Scientist: The target is UPF0235 protein HY04AAS1_1378 from Hydrogenobaculum sp., and the binder is a nanobody.

Target sequence: MILRVKVKPNAKTVSVEQLEDKSLKISIKSPPVNGKANEELIKVLSEFLKVSKSKINIKAGKSSREKLVEIYD

Starting nanobody: EVQLVESGGGVVQPGGSLRLSCAASGFTVSENFMYWYRQAAGIERELIAYILSSGYTYYVDSVKGRFTISRDNSENTMYLQMNSLRAEDTGLYYCARMKPGGKWTPEGGPSGLHWGQGTLVTVSS

Folding the sequences together gives this model.
């Protein structure tokens, strides 16, 4: 399964919101240093979807606020 | 006007099955985050399952393998198929839709929900 994700770094609170275009806006506290932001993104998605982090792969856009994220079964 | 109407509740014996319906108007079910909650007497409403607009489904452990969400886009309706019902499944069952601007947080789960009126499920011998 592929999710379109738009990341908002440096947020005060962590949240997940569906936007009008059906992508997920994911607010994270980490700064926009790609390694840290990507780690928190995977953690947040794991909690939101109730799926192991090992089943979450950032397929494209690792250095971008707009990402394609793959969820394995 | 947004409206959610649950139906299909009733009285069944343990081990029985029911299918609940959540008929929606004012929005498209398949384009929204949709939820099933239940409330037993004296307890807060508890999340039991959801389906995201992508079709991804989640079930709490107590219902996993017994309950199944589905959607019928031509009817703009979400369903909950409940099999192998137990006495502890007794309660009011609500469907809900996340409003525009609603958010999920790790601390509070989903917020900003439109609720239906509920349909009663009673599992008794």
């Amino acid at each position: 399964m592929i999710l379109r994700v738009k990341v908002k770094p440096n947020a005060k609170t962590v949240s997940v919101e569906q936007l009008e275009d059906k992508s997920l806006k994911i607010s994270i506290k980490s700064p926009p240093v790609n390694g840290k932001a990507n780690e928190e993104l995977i953690k947040v998605l794991s909690e939101f979807l109730k799926v192991s982090k090992s089943k979450i792969n950032i397929k494209a856009g690792k250095s971008s606020r707009e990402k394609l994220v793959e969820i394995y079964d | 006007e947004v409206q959610l109407v649950e139906s299909g509740g009733g009285v069944v014996q343990p081990g029985g099955s029911l299918r609940l319906s959540c008929a929606a108007s004012g929005f498209t079910v398949s384009e929204n985050f949709m939820y099933w909650y239940r409330q037993a007497a004296g307890i807060e409403r508890e999340l039991i399952a959801y389906i995201l607009s992508s079709g991804y489904t989640y079930y709490v452990d107590s219902v996993k393998g017994r309950f199944t969400i589905s959607r019928d886009n031509s009817e703009n309706t979400m369903y909950l198929q409940m099999n192998s019902l137990r006495a502890e499944d007794t309660g009011l069952y609500y469907c809900a839709r996340m409003k525009p601007g609603g958010k999920w947080t790790p601390e509070g789960g989903p917020s900003g929900l439109h609720w239906g009126q509920g349909t009663l499920v009673t599992v008794s011998s």

Where do they meet?

Colleague: At a surface of strands, helix and loops, where the target's hydrophobic Val16, Leu24, Phe48 and Leu49 lie alongside polar Gln18 and Lys50. All structures and outcomes here are computed predictions, not measurements. Numbering is sequential, with no antibody scheme, and each variant is compared with its parent, the best design so far.

Scientist: What does methionine do in place of the binder's Trp104?

Colleague: This CDR3 tryptophan rests against target Val16, Glu47 and Phe48, and its backbone hydrogen-bonds to that of Val16. Predicted binding is greatly reduced. No reliable pose emerges, suggesting that a flexible chain cannot replace the broad ring.

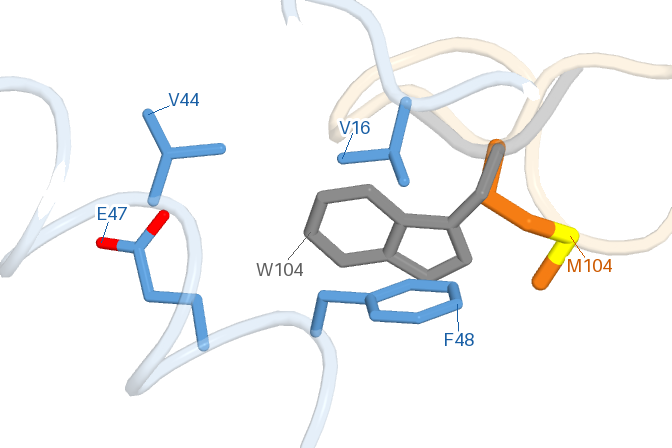
Methionine (orange) in place of Trp104 (gray), with target Val16, Glu47 and Phe48 (blue). Here and below, any dashes link polar atoms that lie close in one sampled model; the text counts only contacts that most of the models share.

Scientist: And lysine in place of Leu52, in CDR2?

Colleague: The leucine touches target Phe48. The variant scores below the parent. Lysine meets target Met1 instead, and CDR1 loses contacts, so a charge probably suits this hydrophobic patch poorly.

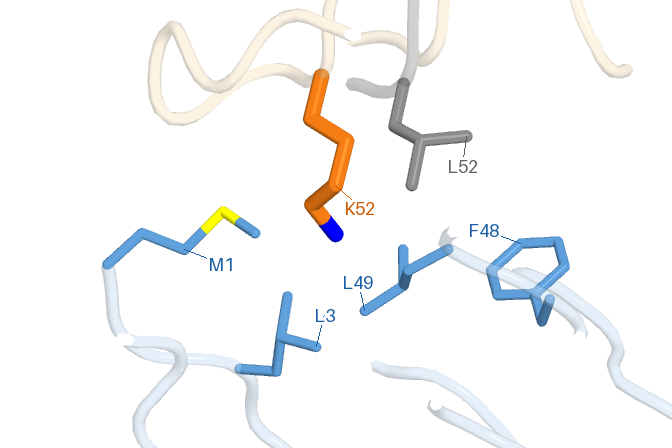
Lysine in place of Leu52, near target Met1 and Phe48.

Scientist: What about tryptophan in place of Phe33, with phenylalanine in place of Met98?

Colleague: In CDR1, Phe33 contacts target Gln18, Leu24 and Phe48, while Met98 in CDR3 has no consistent partner. The pair is predicted to boost binding and is carried forward. Trp33 spans target Leu3, Leu24, Phe48 and Leu49. Phe98 lies against Gln18 and Phe48, its backbone hydrogen-bonding to Gln18. Fuller hydrophobic coverage may explain the gain, though neither substitution can be credited alone.

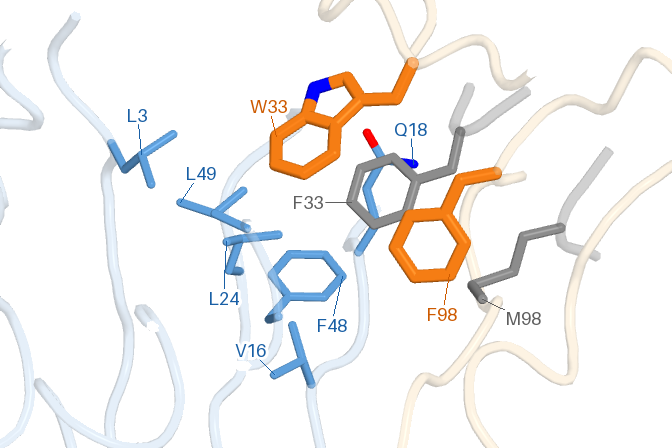
Tryptophan in place of Phe33 and phenylalanine in place of Met98, with target Gln18, Leu24 and Phe48.

Scientist: How about asparagine in place of Gly102, plus tryptophan in place of Pro106?

Colleague: Gly102 pairs backbones with target Gln18, and Pro106 touches target Val14. The calculation strongly disfavors this variant and gives no dependable pose. Either larger residue might distort CDR3.

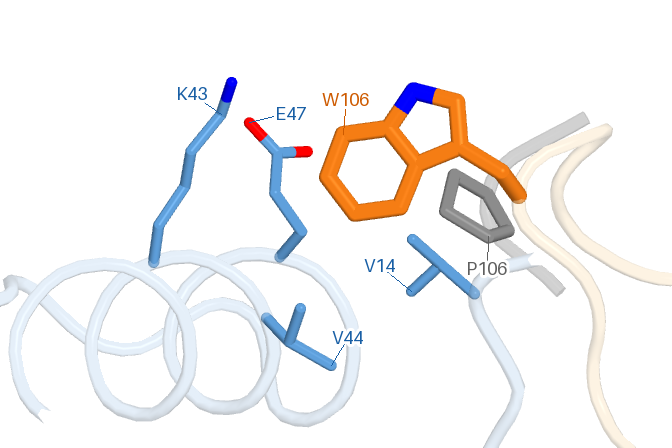
Tryptophan in place of Pro106, near target Val14 and Val44.

Scientist: Suppose we put tryptophan in place of Tyr50 and tyrosine in place of Trp104?

Colleague: Tyr50 in CDR2 touches target Leu49 and hydrogen-bonds to its backbone; Trp104 covers Val16, Glu47 and Phe48. This is a poorer predicted binder. Trp50 contacts target Phe48, Leu49 and Lys50 without the hydrogen bond, Tyr104 misses Glu47, and binder Phe98 loses its bond to Gln18. Any of these losses could contribute.

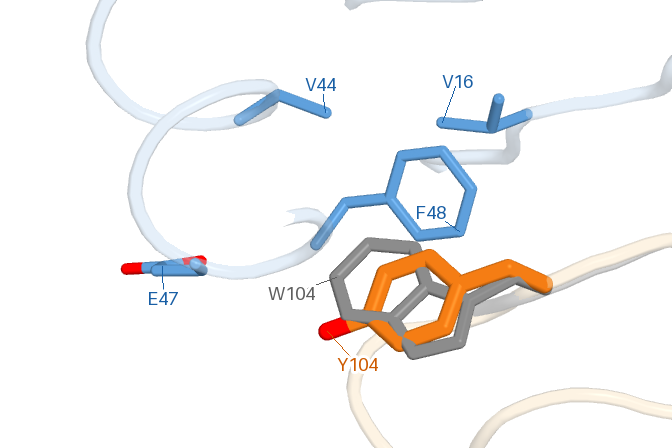
Tyrosine in place of Trp104, with target Val16, Glu47 and Phe48.

Scientist: And serine in place of Trp104?

Colleague: Tryptophan supplies both ring packing and the backbone bond to target Val16. Serine scores far below it. That bond survives, but the packing disappears, as does binder Gly102's bond to Gln18. Backbone pairing alone seems insufficient here.

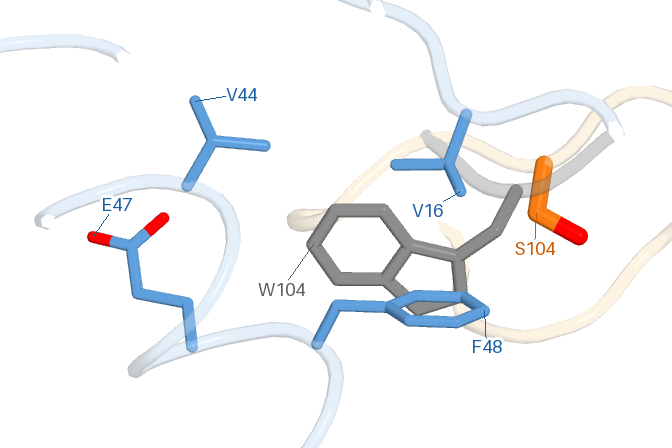
Serine in place of Trp104, beside target Val16 and Phe48.

Scientist: What happens with tyrosine in place of Asn32 and glutamate in place of Tyr58?

Colleague: Asn32 in CDR1 grazes target Lys22, and Tyr58 in CDR2 leans on target Lys50. Predicted binding is reduced. Tyr32 only brushes Gln18 and Glu58 still touches Lys50, but binder Phe98 loses its contacts. That indirect loss may matter, whichever substitution causes it.

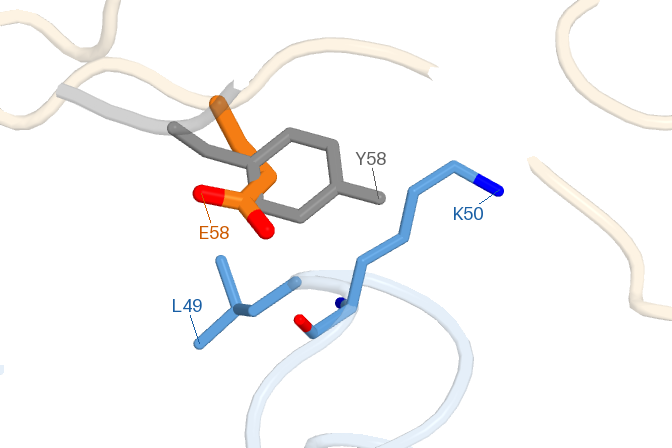
Glutamate in place of Tyr58, with target Leu49 and Lys50.

Scientist: How does aspartate fare in place of Trp104?

Colleague: It replaces the ring lying on target Val16, Glu47 and Phe48, and makes a much poorer predicted binder. The pose is uncertain. Plausibly, a short acid covers little hydrophobic surface and repels Glu47.

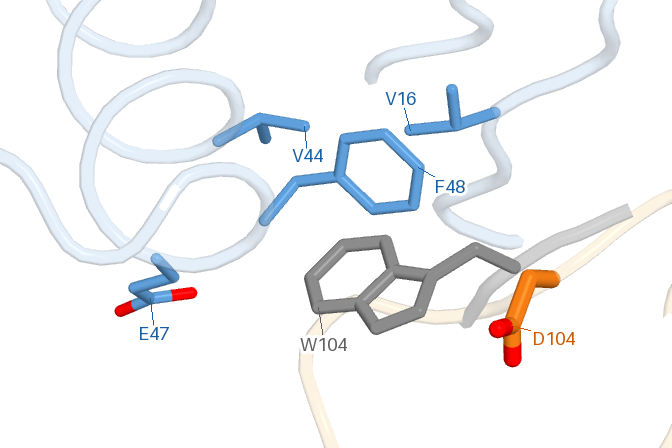
Aspartate in place of Trp104, near target Glu47 and Phe48.

Scientist: What of arginine in place of Lys103, together with phenylalanine in place of Trp104?

Colleague: Lys103 skims target Val16 and Glu17, beside the patch under Trp104. The pair is strongly disfavored by the calculation. Yet Arg103 hydrogen-bonds to target Ser15 and forms a salt bridge with Glu17, while Phe104 keeps tryptophan's partners. The contacts don't explain this result.

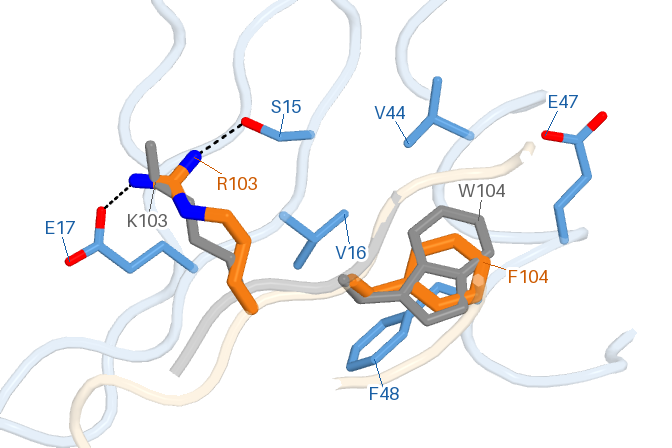
Arginine in place of Lys103 and phenylalanine in place of Trp104, with target Ser15, Glu17 and Phe48.

Scientist: And aspartate in place of Tyr58?

Colleague: The tyrosine lies against target Lys50. This substitution is predicted to diminish binding sharply. Aspartate forms a salt bridge with target Lys55 instead, which apparently cannot make up for a ring against Lys50.

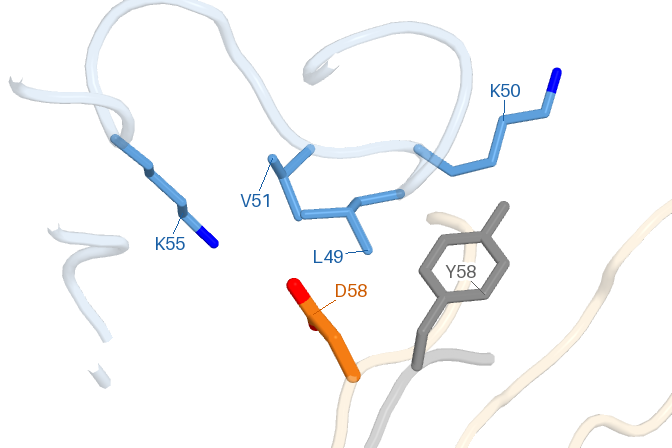
Aspartate in place of Tyr58, with target Lys50 and Lys55.

Scientist: What does phenylalanine do in place of Tyr56?

Colleague: This CDR2 tyrosine contacts target Met1 and Val51. Predicted binding is improved, and the variant becomes the parent. Phe56 keeps both partners and adds Ile71 and Asp73. Without the hydroxyl, the ring may settle more easily into these largely nonpolar surroundings.

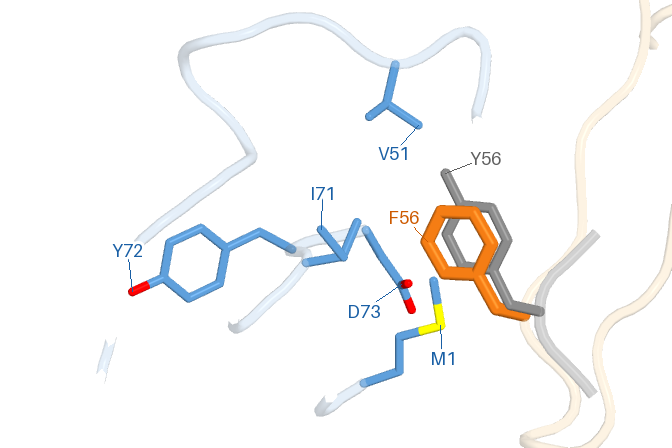
Phenylalanine in place of Tyr56, among target Met1, Val51, Ile71 and Asp73.

Scientist: And proline in place of Lys99, in CDR3?

Colleague: The lysine makes only glancing contact with target Gln18. Proline scores above the parent and is kept. Its backbone accepts a hydrogen bond from Gln18, while binder Lys103 shifts from target Glu17 to Ser15. Proline's rigidity may hold the loop in a suitable shape.

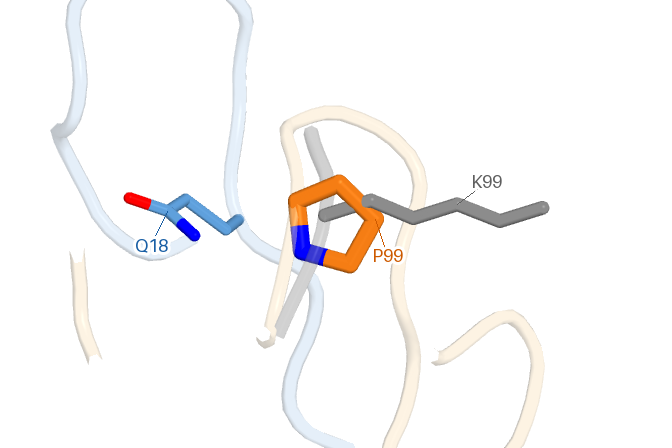
Proline in place of Lys99, beside target Gln18.

Scientist: How about methionine in place of Trp33, with arginine in place of Trp104?

Colleague: Both rings touch target Phe48, with Trp33 also covering Leu3, Leu24 and Leu49, and Trp104 covering Val16 and Glu47. The variant scores far below the parent. Each new side chain retains only Phe48, although the backbone bond to Val16 persists. Lost hydrophobic coverage is the likely cost.

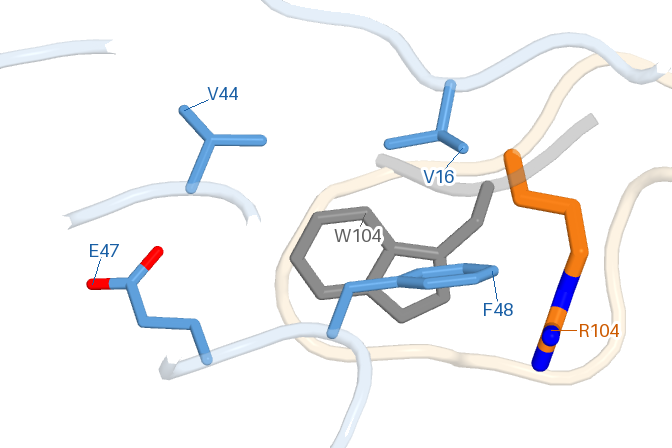
Arginine in place of Trp104, with target Val16, Glu47 and Phe48.

Scientist: What about threonine in place of Pro99?

Colleague: The proline's backbone bonds to target Gln18. With threonine, predicted binding is greatly reduced. It hardly reaches Gln18, much like the earlier lysine, which supports the idea that proline shapes the loop.

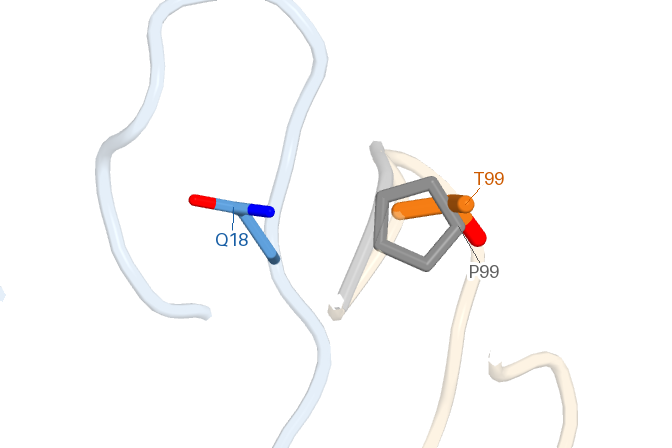
Threonine in place of Pro99, beside target Gln18.

Scientist: And tryptophan in place of Tyr35, in CDR1?

Colleague: The tyrosine just brushes target Phe48. Predicted binding is essentially unchanged, so the parent stays. Tryptophan meets Phe48 more fully, but binder Phe56 loses target Asp73, perhaps offsetting the gain.

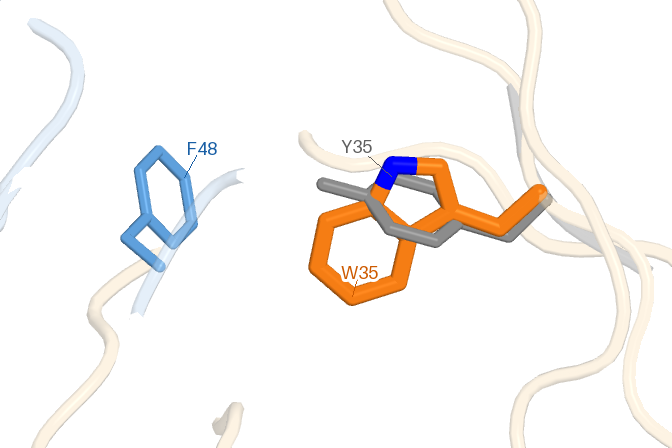
Tryptophan in place of Tyr35, near target Phe48.

Scientist: How does leucine fare in place of Phe98?

Colleague: The phenylalanine sits against target Gln18 and Phe48, with a backbone bond to Gln18. Leucine gives a much poorer predicted binder. It has no lasting target contact, and binder Trp33 loses Leu3 and Leu49. The aromatic ring may help seat the neighboring loops.

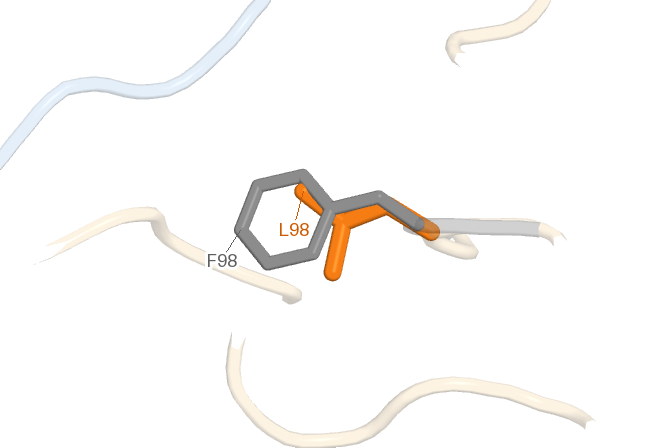
Leucine in place of Phe98, with the old binder overlaid on the new pose.

Scientist: And tyrosine in place of Phe98?

Colleague: That adds a hydroxyl to the ring touching target Gln18 and Phe48. It is disfavored by the calculation. Tyrosine keeps those contacts and hydrogen-bonds to the backbone of target Val16, but binder Arg97 now lies near target Lys22. Charge repulsion, or the cost of burying the hydroxyl, might outweigh the new bond.

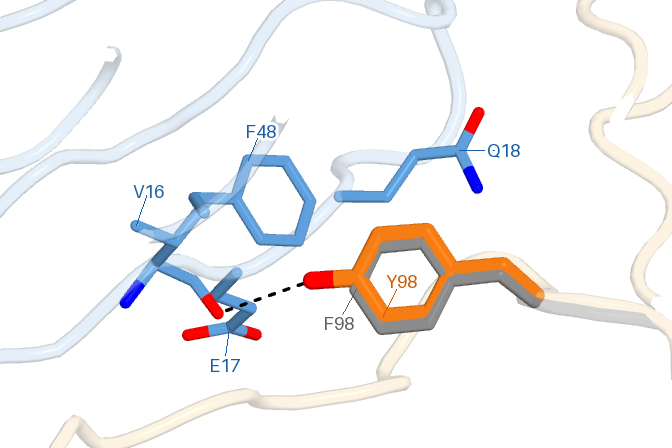
Tyrosine in place of Phe98, with target Val16, Gln18 and Phe48.

Scientist: Which design comes out best overall?

Colleague: The one with tryptophan in place of Phe33, phenylalanine in place of both Tyr56 and Met98, and proline in place of Lys99. It is a far better predicted binder than the starting nanobody, with a confidently modelled interface.

Final sequence: EVQLVESGGGVVQPGGSLRLSCAASGFTVSENWMYWYRQAAGIERELIAYILSSGFTYYVDSVKGRFTISRDNSENTMYLQMNSLRAEDTGLYYCARFPPGGKWTPEGGPSGLHWGQGTLVTVSS

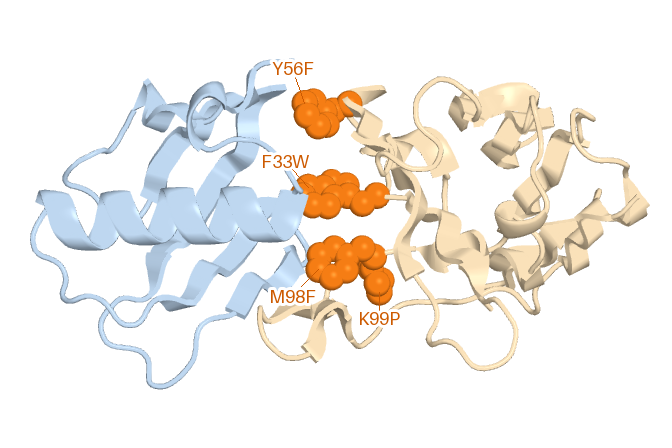
The final complex, with the target pale blue, the binder pale orange and the substituted side chains as orange spheres.

Scientist: So what does this target want from a binder?

Colleague: The predictions favor aromatic coverage around target Phe48, supplied by the binder's Trp33, Phe98 and Trp104. In CDR2, they favor phenylalanine at 56 and retaining Leu52, Tyr58 against target Lys50, and probably Tyr50 against Leu49. They also favor a CDR3 backbone that hydrogen-bonds to target Val16 and Gln18, with proline at 99 and the glycines at 101 and 102 taking part.

They argue against smaller or charged residues at binder position 104, lysine at 52, acids at 58, and leucine or tyrosine at 98. In these models, an extra salt bridge or hydrogen bond is no dependable substitute for a well-fitted ring.